Side-chain replacements in a minibinder against a death-on-curing family toxin

The target, a type II toxin-antitoxin system death-on-curing family toxin from Fodinicurvata, possibly one domain of it, has the sequence: MSVNSYVWPHPQAVVDRLARFMEDHDEKLVVTSPDDLSAGFERARTYADYDPQATAALLSALVFEGIVTRHALLDGNKRLAWLAAMTFLVMNGIYLDAPEEDAYEAGMSVIRHETTVADLASFIERYSRPLVE

The starting design is an 81-residue minibinder with the sequence: MRSEELIRRVARKVARGEELTEEDLREPAKSPTGAIAVAFILDNAPYYGVRFSPAVARLAGELFEKYPFKSPGEVYERLRR

Folding the sequences together gives this model.
């Protein structure tokens, strides 16, 4: 029952931030399945409860995959998944220093089943840095 | 103490629903990357039931104005600076 020391983004906080972003671009965020939204965010946290050796890189990749595969939004699921994964990293003091286009493609590759969540975790680990004092 | 440790301490207080003090935020927010991380944590705090004192609310407002993240790309760019 070891509790990981990681702090998790609150699902509604992430959703509301994305909704504000979409509104600024004349888009509306529509949640089509609240249960799937909750389940998507819970995937990584459940994993962390049972694997105390899980790295932040793996857990952030699981946040991404959990959200994108649940498809809880009418539109914007990829953006939600990345925002949640990145929020998780930042809240835990981790700076992802990757070009935006490379990060986007790494996530798309998982969605298209061309790479695995483990491959995404490797990408995140490669570009992750501790926050600088 | 490393900014990472200071950030995680604030994040843990928020996750536990504990009230924040102005001192909790000023030290980890001294560095640019720490300030960004604190802003993210504060964005999440109300959803954990954390209420801000007037002093903490003022500081939070200053951080949100400085780091008005609107997209994943903007967050990456700000963290690189």
């Amino acid at each position: 029952m070891s509790v990981n020391s990681y702090v998790w983004p609150h699902p509604q906080a992430v959703v509301d931030r994305l909704a504000r972003f979409m509104e600024d671009h004349d888009e509306k965020l529509v949640v089509t399945s609240p249960d799937d939204l909750s389940a998507g965010f819970e995937r990584a946290r459940t994993y962390a409860d049972y694997d105390p050796q899980a790295t932040a890189a793996l857990l952030s990749a699981l946040v991404f995959e959990g959200i994108v595969t649940r498809h809880a939004l009418l539109d914007g699921n990829k953006r939600l998944a990345w925002l949640a994964a990145m929020t998780f990293l930042v809240m835990n003091g981790i700076y992802l220093d990757a070009p935006e286009e490379d990060a986007y493609e790494a996530g798309m590759s998982v969605i298209r089943h061309e790479t695995t969540v483990a491959d995404l975790a490797s990408f995140i680990e490669r570009y992750s840095r501790p926050l600088v004092e | 103490m490393r900014s990472e440790e200071l950030i995680r301490r604030v994040a843990r207080k928020v996750a536990r629903g504990e009230e924040l003090t102005e001192e909790d935020l000023r030290e980890p927010a001294k560095s640019p990357t720490g300030a960004i991380a604190v802003a993210f944590i504060l964005d999440n705090a109300p959803y954990y039931g954390v209420r801000f004192s007037p002093a903490v609310a003022r500081l939070a407002g200053e951080l949100f104005e400085k780091y008005p993240f609107k997209s994943p790309g903007e967050v990456y760019e700000r963290l690189r600076r």

The site is largely helical, with adjoining loops. In the starting design, binder helix 3 lies against a nonpolar patch around target Val90 and Met91 and reaches a polar stretch from target His10 to Arg20. Binder helix 1 meets target Val7, Asn92 and the C-terminal tail, while binder Pro72 and Val75 rest against target Leu83 and Met86.

All structures and effects on binding described here are computed, and none has been tested by experiment. Each trial is compared with the baseline, the best design up to that point. Replacements are always in the binder, and target residues are marked as such.

Trial 1. The Asp43Val and Tyr47Val variant is predicted to lose a great deal of affinity. In the baseline, helix 3 uses Asp43 for salt bridges to target Arg17 and Arg20, and Tyr47 to cover target His10, Gln12 and Ala13 and hydrogen-bond to target Asp16. Valine offers neither the charge nor the reach, and the variant cannot be placed reliably on the target. Either loss could be responsible, and both replacements are dropped.

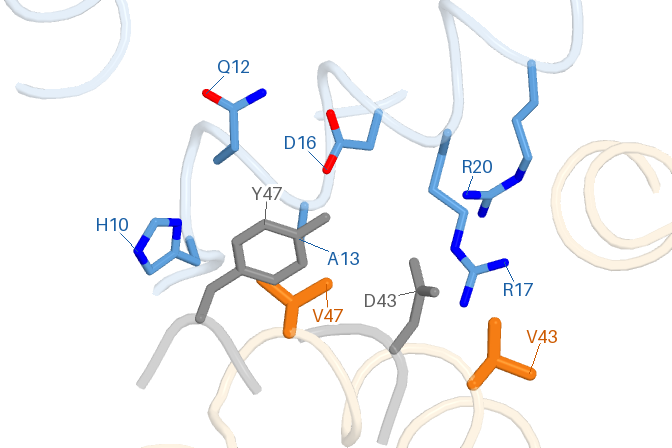
Asp43Val and Tyr47Val near target His10, Asp16, Arg17 and Arg20, with old side chains in gray, new ones in orange and target residues in blue. Throughout, dashed lines are the polar contacts of just the one model drawn; only those that persist from model to model count as bonds in the text.

Trial 2. With Ile7Asn and Tyr76Trp, predicted binding worsens. Ile7, in helix 1, lightly contacts target Val90, Met91, Gly93 and Leu131, while Tyr76, in helix 5, grazes target Trp82. The variant has no dependable binding geometry. A polar amide may suit the nonpolar patch poorly, or the larger ring may be hard to accommodate. The baseline stands.

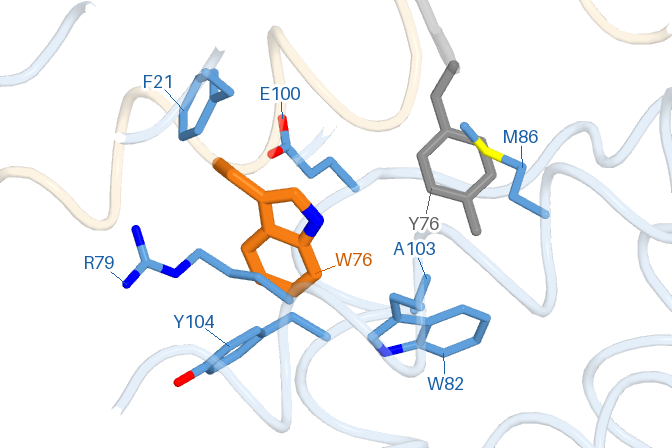
Tyr76Trp near target Phe21, Arg79 and Trp82, with the variant laid onto the earlier design's pose.

Trial 3. Once Asn44Ala and Tyr47Ser are introduced, the modeled interaction weakens sharply. Asn44, in helix 3, hydrogen-bonds to the backbone of target His10 and sits against target Ala13 and Met91. Alanine cannot make that side-chain bond, and serine is too small to cover the surface beneath Tyr47. No convincing complex emerges, so neither is kept.

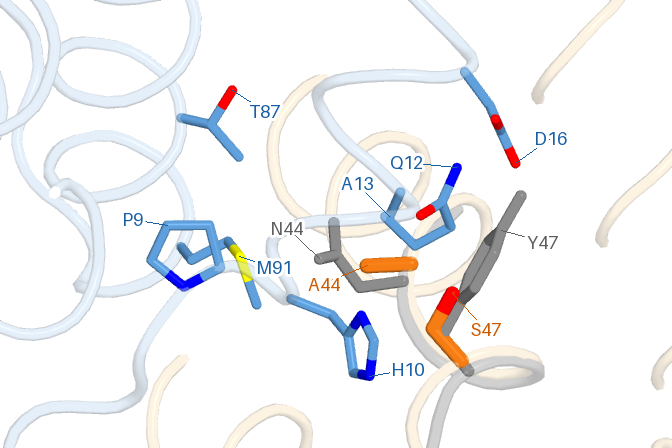
Asn44Ala and Tyr47Ser near target His10, Ala13, Asp16 and Met91, with the variant laid onto the earlier design's pose.

Trial 4. In the case of Arg2His and Arg8His, predicted binding suffers. Arg8, in helix 1, lies against target Asn92 and hydrogen-bonds to its backbone, whereas the shorter histidine only brushes target Met91 and Asn92. Position 2 goes from no lasting contact to a faint one with target Val132. The change at position 8 is the likelier cause, and the pair is discarded.

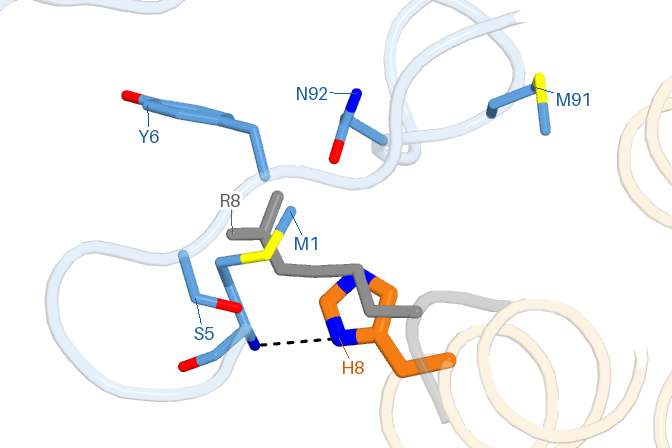
Arg8His near target Ser5, Met91 and Asn92.

Trial 5. Arg8Tyr with Asp43Ile is predicted to be detrimental to binding, relative to the baseline. Tyr8 gives up target Asn92 for contact with target Val7 and a hydrogen bond to the backbone of target Ser5. Ile43 still lies against target Arg17 but cannot form salt bridges. The new contacts apparently fail to repay the lost ones, and the baseline is retained.

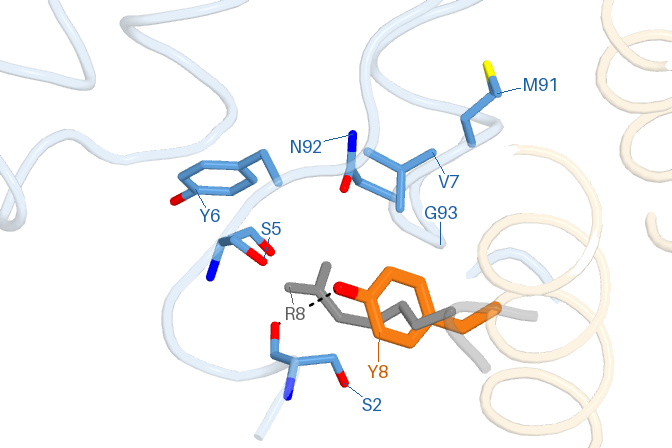
Arg8Tyr near target Ser5, Val7 and Asn92.

Trial 6. The Lys70Asp and Ser71Arg variant essentially keeps its predicted affinity. Both positions lie in a loop and make no sustained contact with the target before or after, which probably explains why their charges can change with so little effect. The pair is not carried forward.

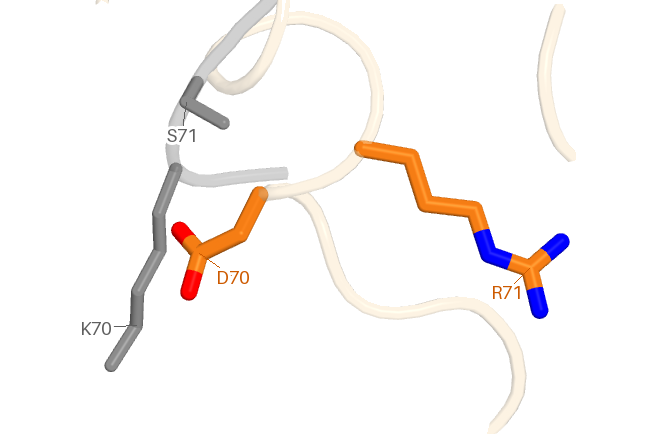
Lys70Asp and Ser71Arg, with the old binder laid onto the new pose and no target residue close enough to be drawn.

Trial 7. With Ile36Leu and Ile41Met, both in helix 3, modeled binding holds. Leu36 finds a new contact with target Tyr95, while Met41 loses the contact isoleucine makes with target Met91. Elsewhere, Thr33 gains a hydrogen bond to the backbone of target Leu131, and Leu79 meets target Tyr104. Gains and losses may roughly cancel, and the baseline is unchanged.

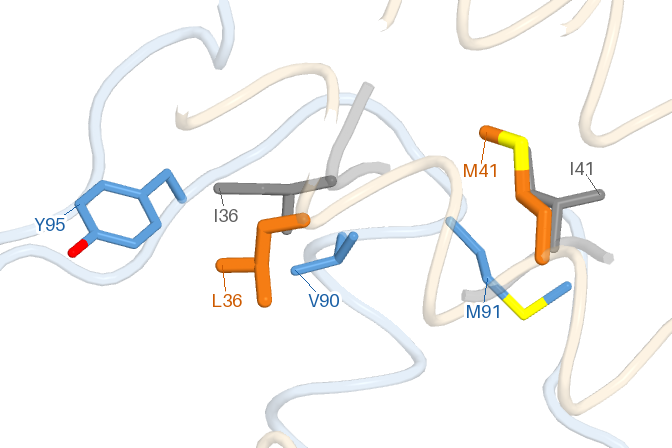
Ile36Leu and Ile41Met near target Val90, Met91 and Tyr95.

Trial 8. Once Arg8Phe and Ser31Ala are introduced, the predicted interaction weakens. Phe8 stays against target Asn92 but has no side-chain donor for its backbone. Ala31, in a loop, loses serine's slight contact with target Val132 and Glu133. Thr33, Phe69 and Leu79 gain contacts, evidently without making up the difference, and the variant is set aside.

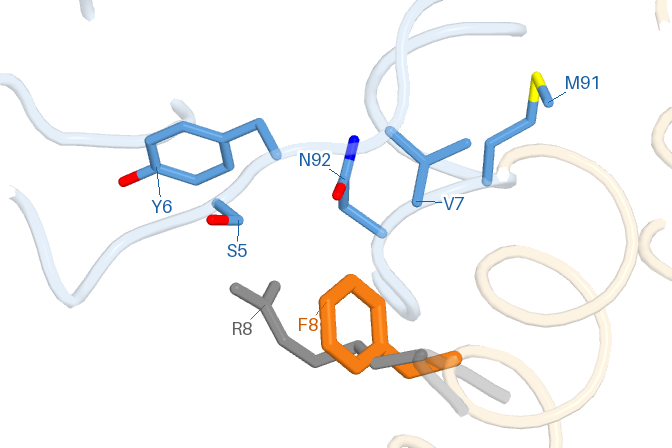
Arg8Phe near target Val7, Met91 and Asn92.

Trial 9. As for Ile7Glu with Ile36Met, computed binding suffers. The variant's position on the target is uncertain, so no new contacts can be described. Ile36 has no regular target partner, whereas glutamate at position 7 would bring a charge toward target Val90, Met91 and Leu131. Together with trial 2, this suggests that position 7 prefers a nonpolar residue, though neither trial isolates it. Both replacements are dropped.

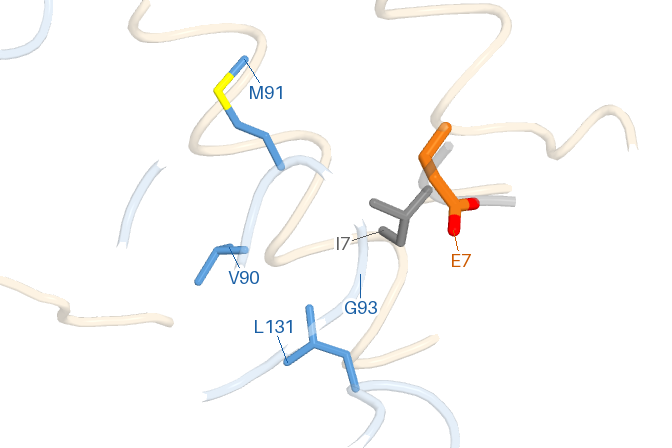
Ile7Glu near target Val90, Met91, Gly93 and Leu131.

Trial 10. Phe40Met with Pro72Arg is predicted to be beneficial for binding. Met40, in helix 3, keeps phenylalanine's contacts with target Thr87 and Val90 using a more flexible side chain. Loop position 72 leaves target Leu83 and just reaches target Glu100. Elsewhere, Glu4 gains a backbone-to-backbone hydrogen bond with target Leu131, Ala11 meets target Met91, and Phe69 meets target Arg17. The binder may be settling more closely, but neither replacement can be credited alone. Both enter the baseline.

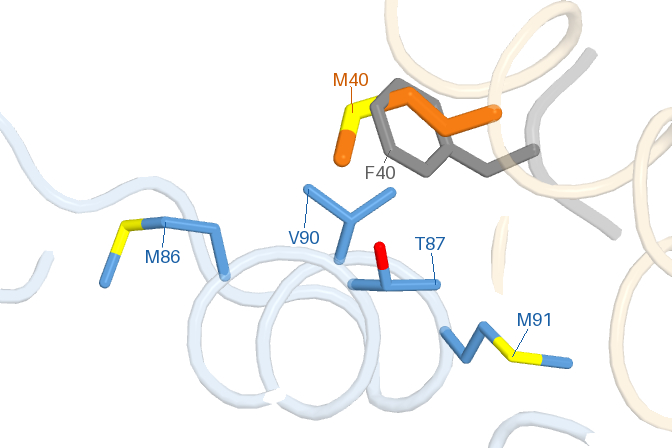
Phe40Met near target Met86, Thr87, Val90 and Met91.

Trial 11. The Tyr47Val and Phe69Tyr variant shows a large predicted loss of affinity and has no reliable docked arrangement. Valine again removes the ring over target His10, Gln12 and Ala13 and the hydroxyl that bonds to target Asp16. Phe69Tyr adds a hydroxyl to a loop residue lying against target Arg17, Phe21 and Leu83, which may also be costly. Still, the loss of Tyr47 is common to trials 1, 3 and 11, making it the main suspect. The baseline stands.

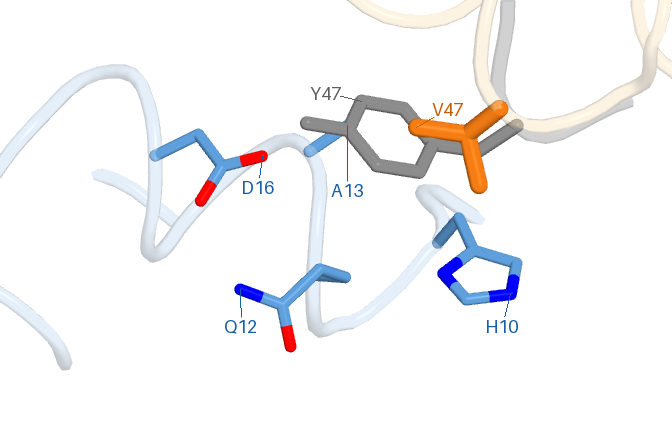
Tyr47Val near target His10, Gln12, Ala13 and Asp16.

Trial 12. With Glu22Ala and Tyr48Phe, predicted binding holds. Position 22, in helix 2, has no persistent target contact in either form. Phe48, in helix 3, keeps its ring against target His10 but loses tyrosine's hydrogen bond to the backbone of target Trp8, and Phe69 slips from target Leu83. The hydroxyl at position 48 therefore seems dispensable. With no clear gain, the pair is not adopted.

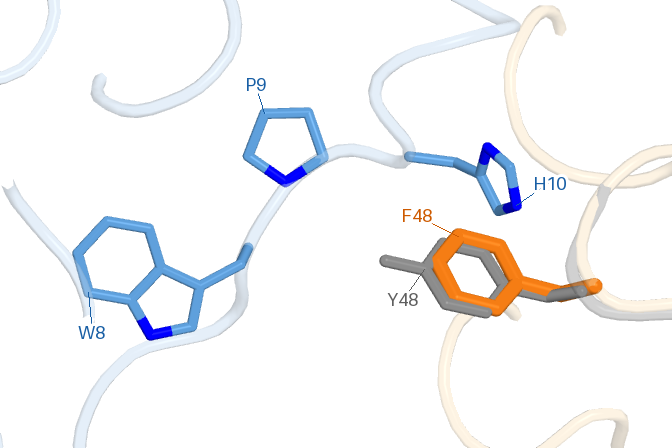
Tyr48Phe near target Trp8, Pro9 and His10.

Trial 13. Once Ala37Val and Arg80His are introduced, the interaction persists at about the same predicted strength, although the binder shifts. Val37, in helix 3, adds target Met91 to its contact with target Leu131. His80, in helix 5, lies against target Tyr104, giving up contact with target His25, a salt bridge to target Glu27 and an uncomfortable closeness to positively charged target Arg79. Thr33 and Met40 gain contacts while Glu4 and Ile7 lose some. The exchange appears even, and the baseline stays.

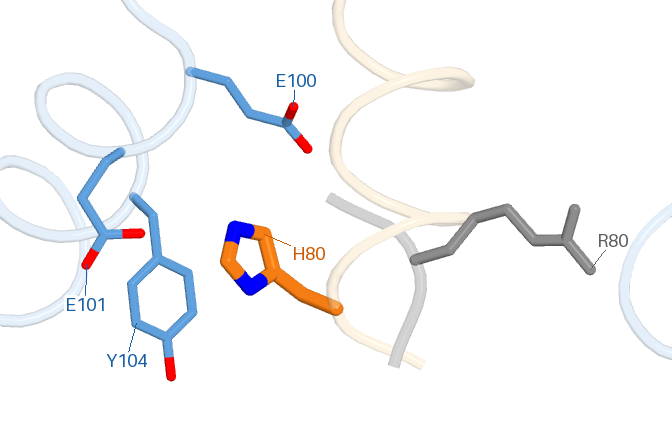
Arg80His near target Glu100, Glu101 and Tyr104, with the old binder laid onto the new pose.

Trial 14. In the case of Ser71Gly and Arg78Lys, predicted binding improves. Lys78, in helix 5, preserves arginine's salt bridge to target Glu101 and its contact with target Tyr104. Position 71 remains out of steady contact, while Ala37 loses target Leu131 and Phe69 loses target Leu83. These contacts do not explain the gain, although glycine might let the loop turn more easily. Both replacements are carried forward.

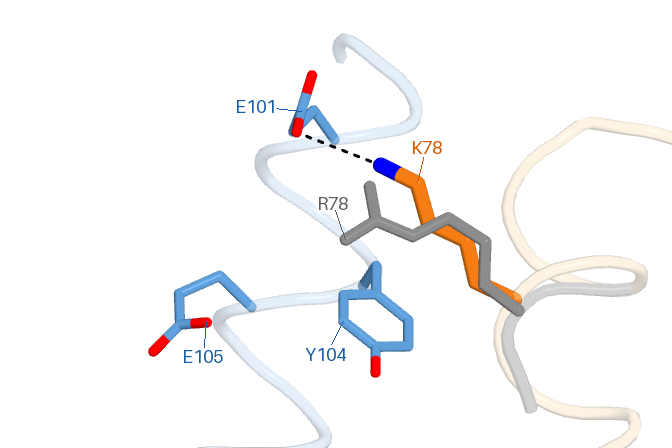
Arg78Lys near target Glu101, Tyr104 and Glu105.

Trial 15. Asp43Leu is predicted to be strongly detrimental to binding. The salt bridge to target Arg17 gives way to a glancing contact. Tyr47 gains contact with target Asp16, but Glu4 loses its backbone bond to target Leu131 and Ala11 leaves target Met91. This replacement is made alone, and it agrees with the valine and isoleucine variants: the target's arginines appear to favor a negative charge here over a nonpolar group. Asp43 is retained.

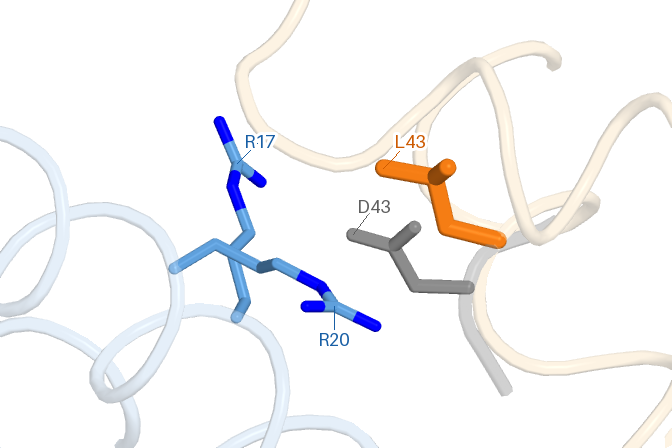
Asp43Leu near target Arg17 and Arg20.

Trial 16. The Glu4Phe and Tyr48Gln variant loses affinity in the model. Phe4, in helix 1, keeps the contact with target Gly93 and the backbone bond to target Leu131, and adds packing against target Pro130 and Leu131. Gln48 loses the bond to target Trp8 and scarcely reaches target His10. Since phenylalanine is tolerated at position 48 without that bond, the missing ring is a plausible cause, though Phe4 may contribute. Neither is kept.

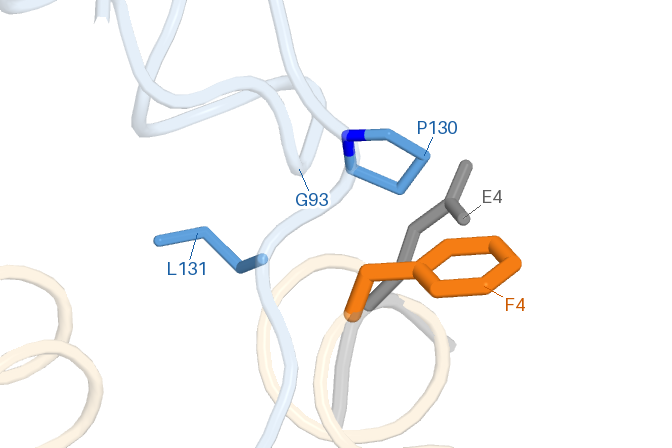
Glu4Phe near target Gly93, Pro130 and Leu131.

Trial 17. With Phe64Glu, predicted binding improves. Phenylalanine in helix 4 only skims target Arg17, whereas glutamate forms a salt bridge with it. Tyr47 also gains contact with target Asp16, and Phe69 returns to target Leu83. The gain belongs to this one replacement and probably comes from adding negative charge beside an arginine that Asp43 already engages. Glu64 joins the baseline.

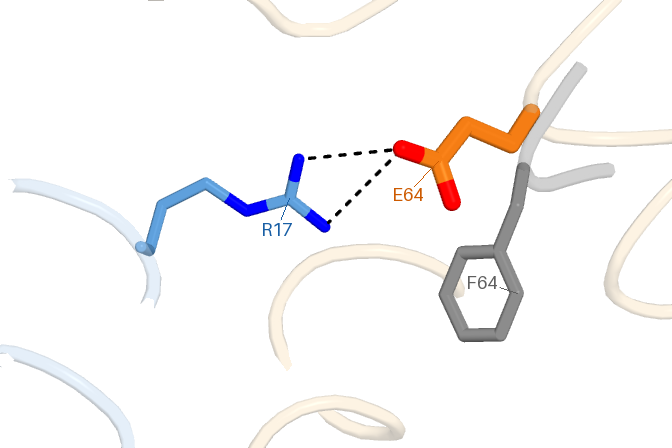
Phe64Glu near target Arg17.

Trial 18. Once Ile41Ala is introduced, the computed interaction weakens. Alanine's methyl group hardly reaches target Met91, and Tyr47 loses its packing against target Asp16. Methionine is tolerated here in trial 7, alongside Ile36Leu, despite losing the contact with target Met91. Nonpolar bulk, perhaps supporting helix 3, may therefore matter more than that particular contact. Ile41 stays.

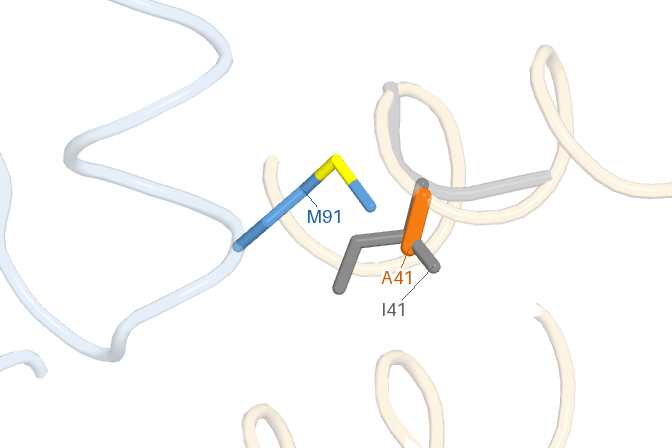
Ile41Ala near target Met91.

Trial 19. As for Arg8Gln with Glu19Arg, predicted binding suffers. Gln8 keeps arginine's contacts with target Asn92 and Gly93 and adds a hydrogen bond to the backbone of target Asn92. Loop position 19 has no stable target contact either way. Glu4 gains packing against target Leu131, while Tyr47 loses packing against target Asp16 and Tyr76 leaves target Arg79. The contacts at the replaced positions do not account for the decline, and the baseline is retained.

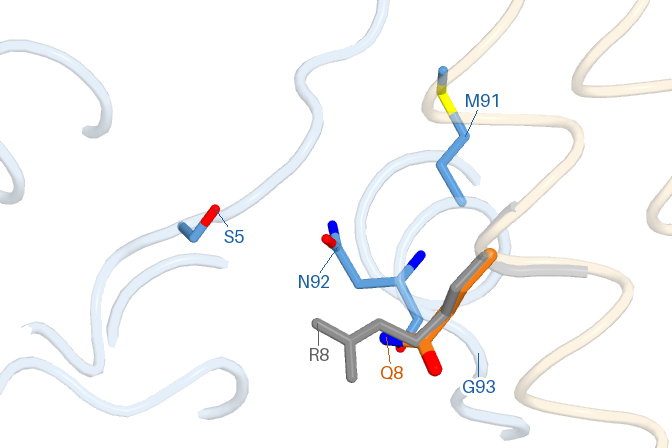
Arg8Gln near target Met91, Asn92 and Gly93.

The best design is the baseline from trial 17, carrying Phe40Met, Phe64Glu, Ser71Gly, Pro72Arg and Arg78Lys. It is predicted to bind far better than the starting design, and its interface is modeled with confidence. Its sequence is: MRSEELIRRVARKVARGEELTEEDLREPAKSPTGAIAVAMILDNAPYYGVRFSPAVARLAGELEEKYPFKGRGEVYEKLRR

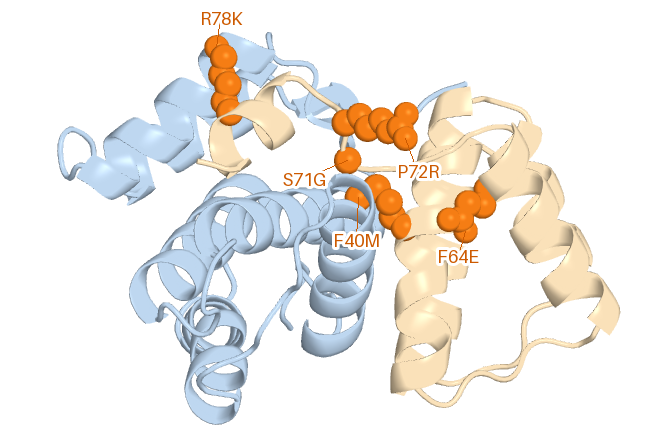
The whole final complex, with the target in pale blue, the binder in pale orange and side chains that differ from the start as orange spheres.

Against this target, the predictions favor an interface built on helix 3 with acidic residues facing the target's arginines. The clearest evidence is for Asp43, which pairs with target Arg17 and Arg20, and Glu64, which also pairs with target Arg17. Next come aromatic rings near target His10: tyrosine at position 47, with its hydroxyl toward target Asp16, and tyrosine or phenylalanine at position 48. Asn44 supplies a hydrogen bond to the target backbone there, although its contribution is not isolated.

Around target Val90, Met91 and Leu131, the predictions favor nonpolar side chains such as Ile7, Met40 and a bulky residue at position 41. Arginine is the safest choice at position 8, since histidine, tyrosine, phenylalanine and glutamine all appear in variants predicted to bind less well, though always with a second replacement. A positive residue at position 78 suits target Glu101 and Tyr104. Met40 with Arg72, and Gly71 with Lys78, are supported only as pairs. The choices the predictions disfavor are a nonpolar residue at position 43, alanine at 41 and, on evidence from paired replacements, a small residue at 47, glutamine at 48 and a polar or charged residue at 7.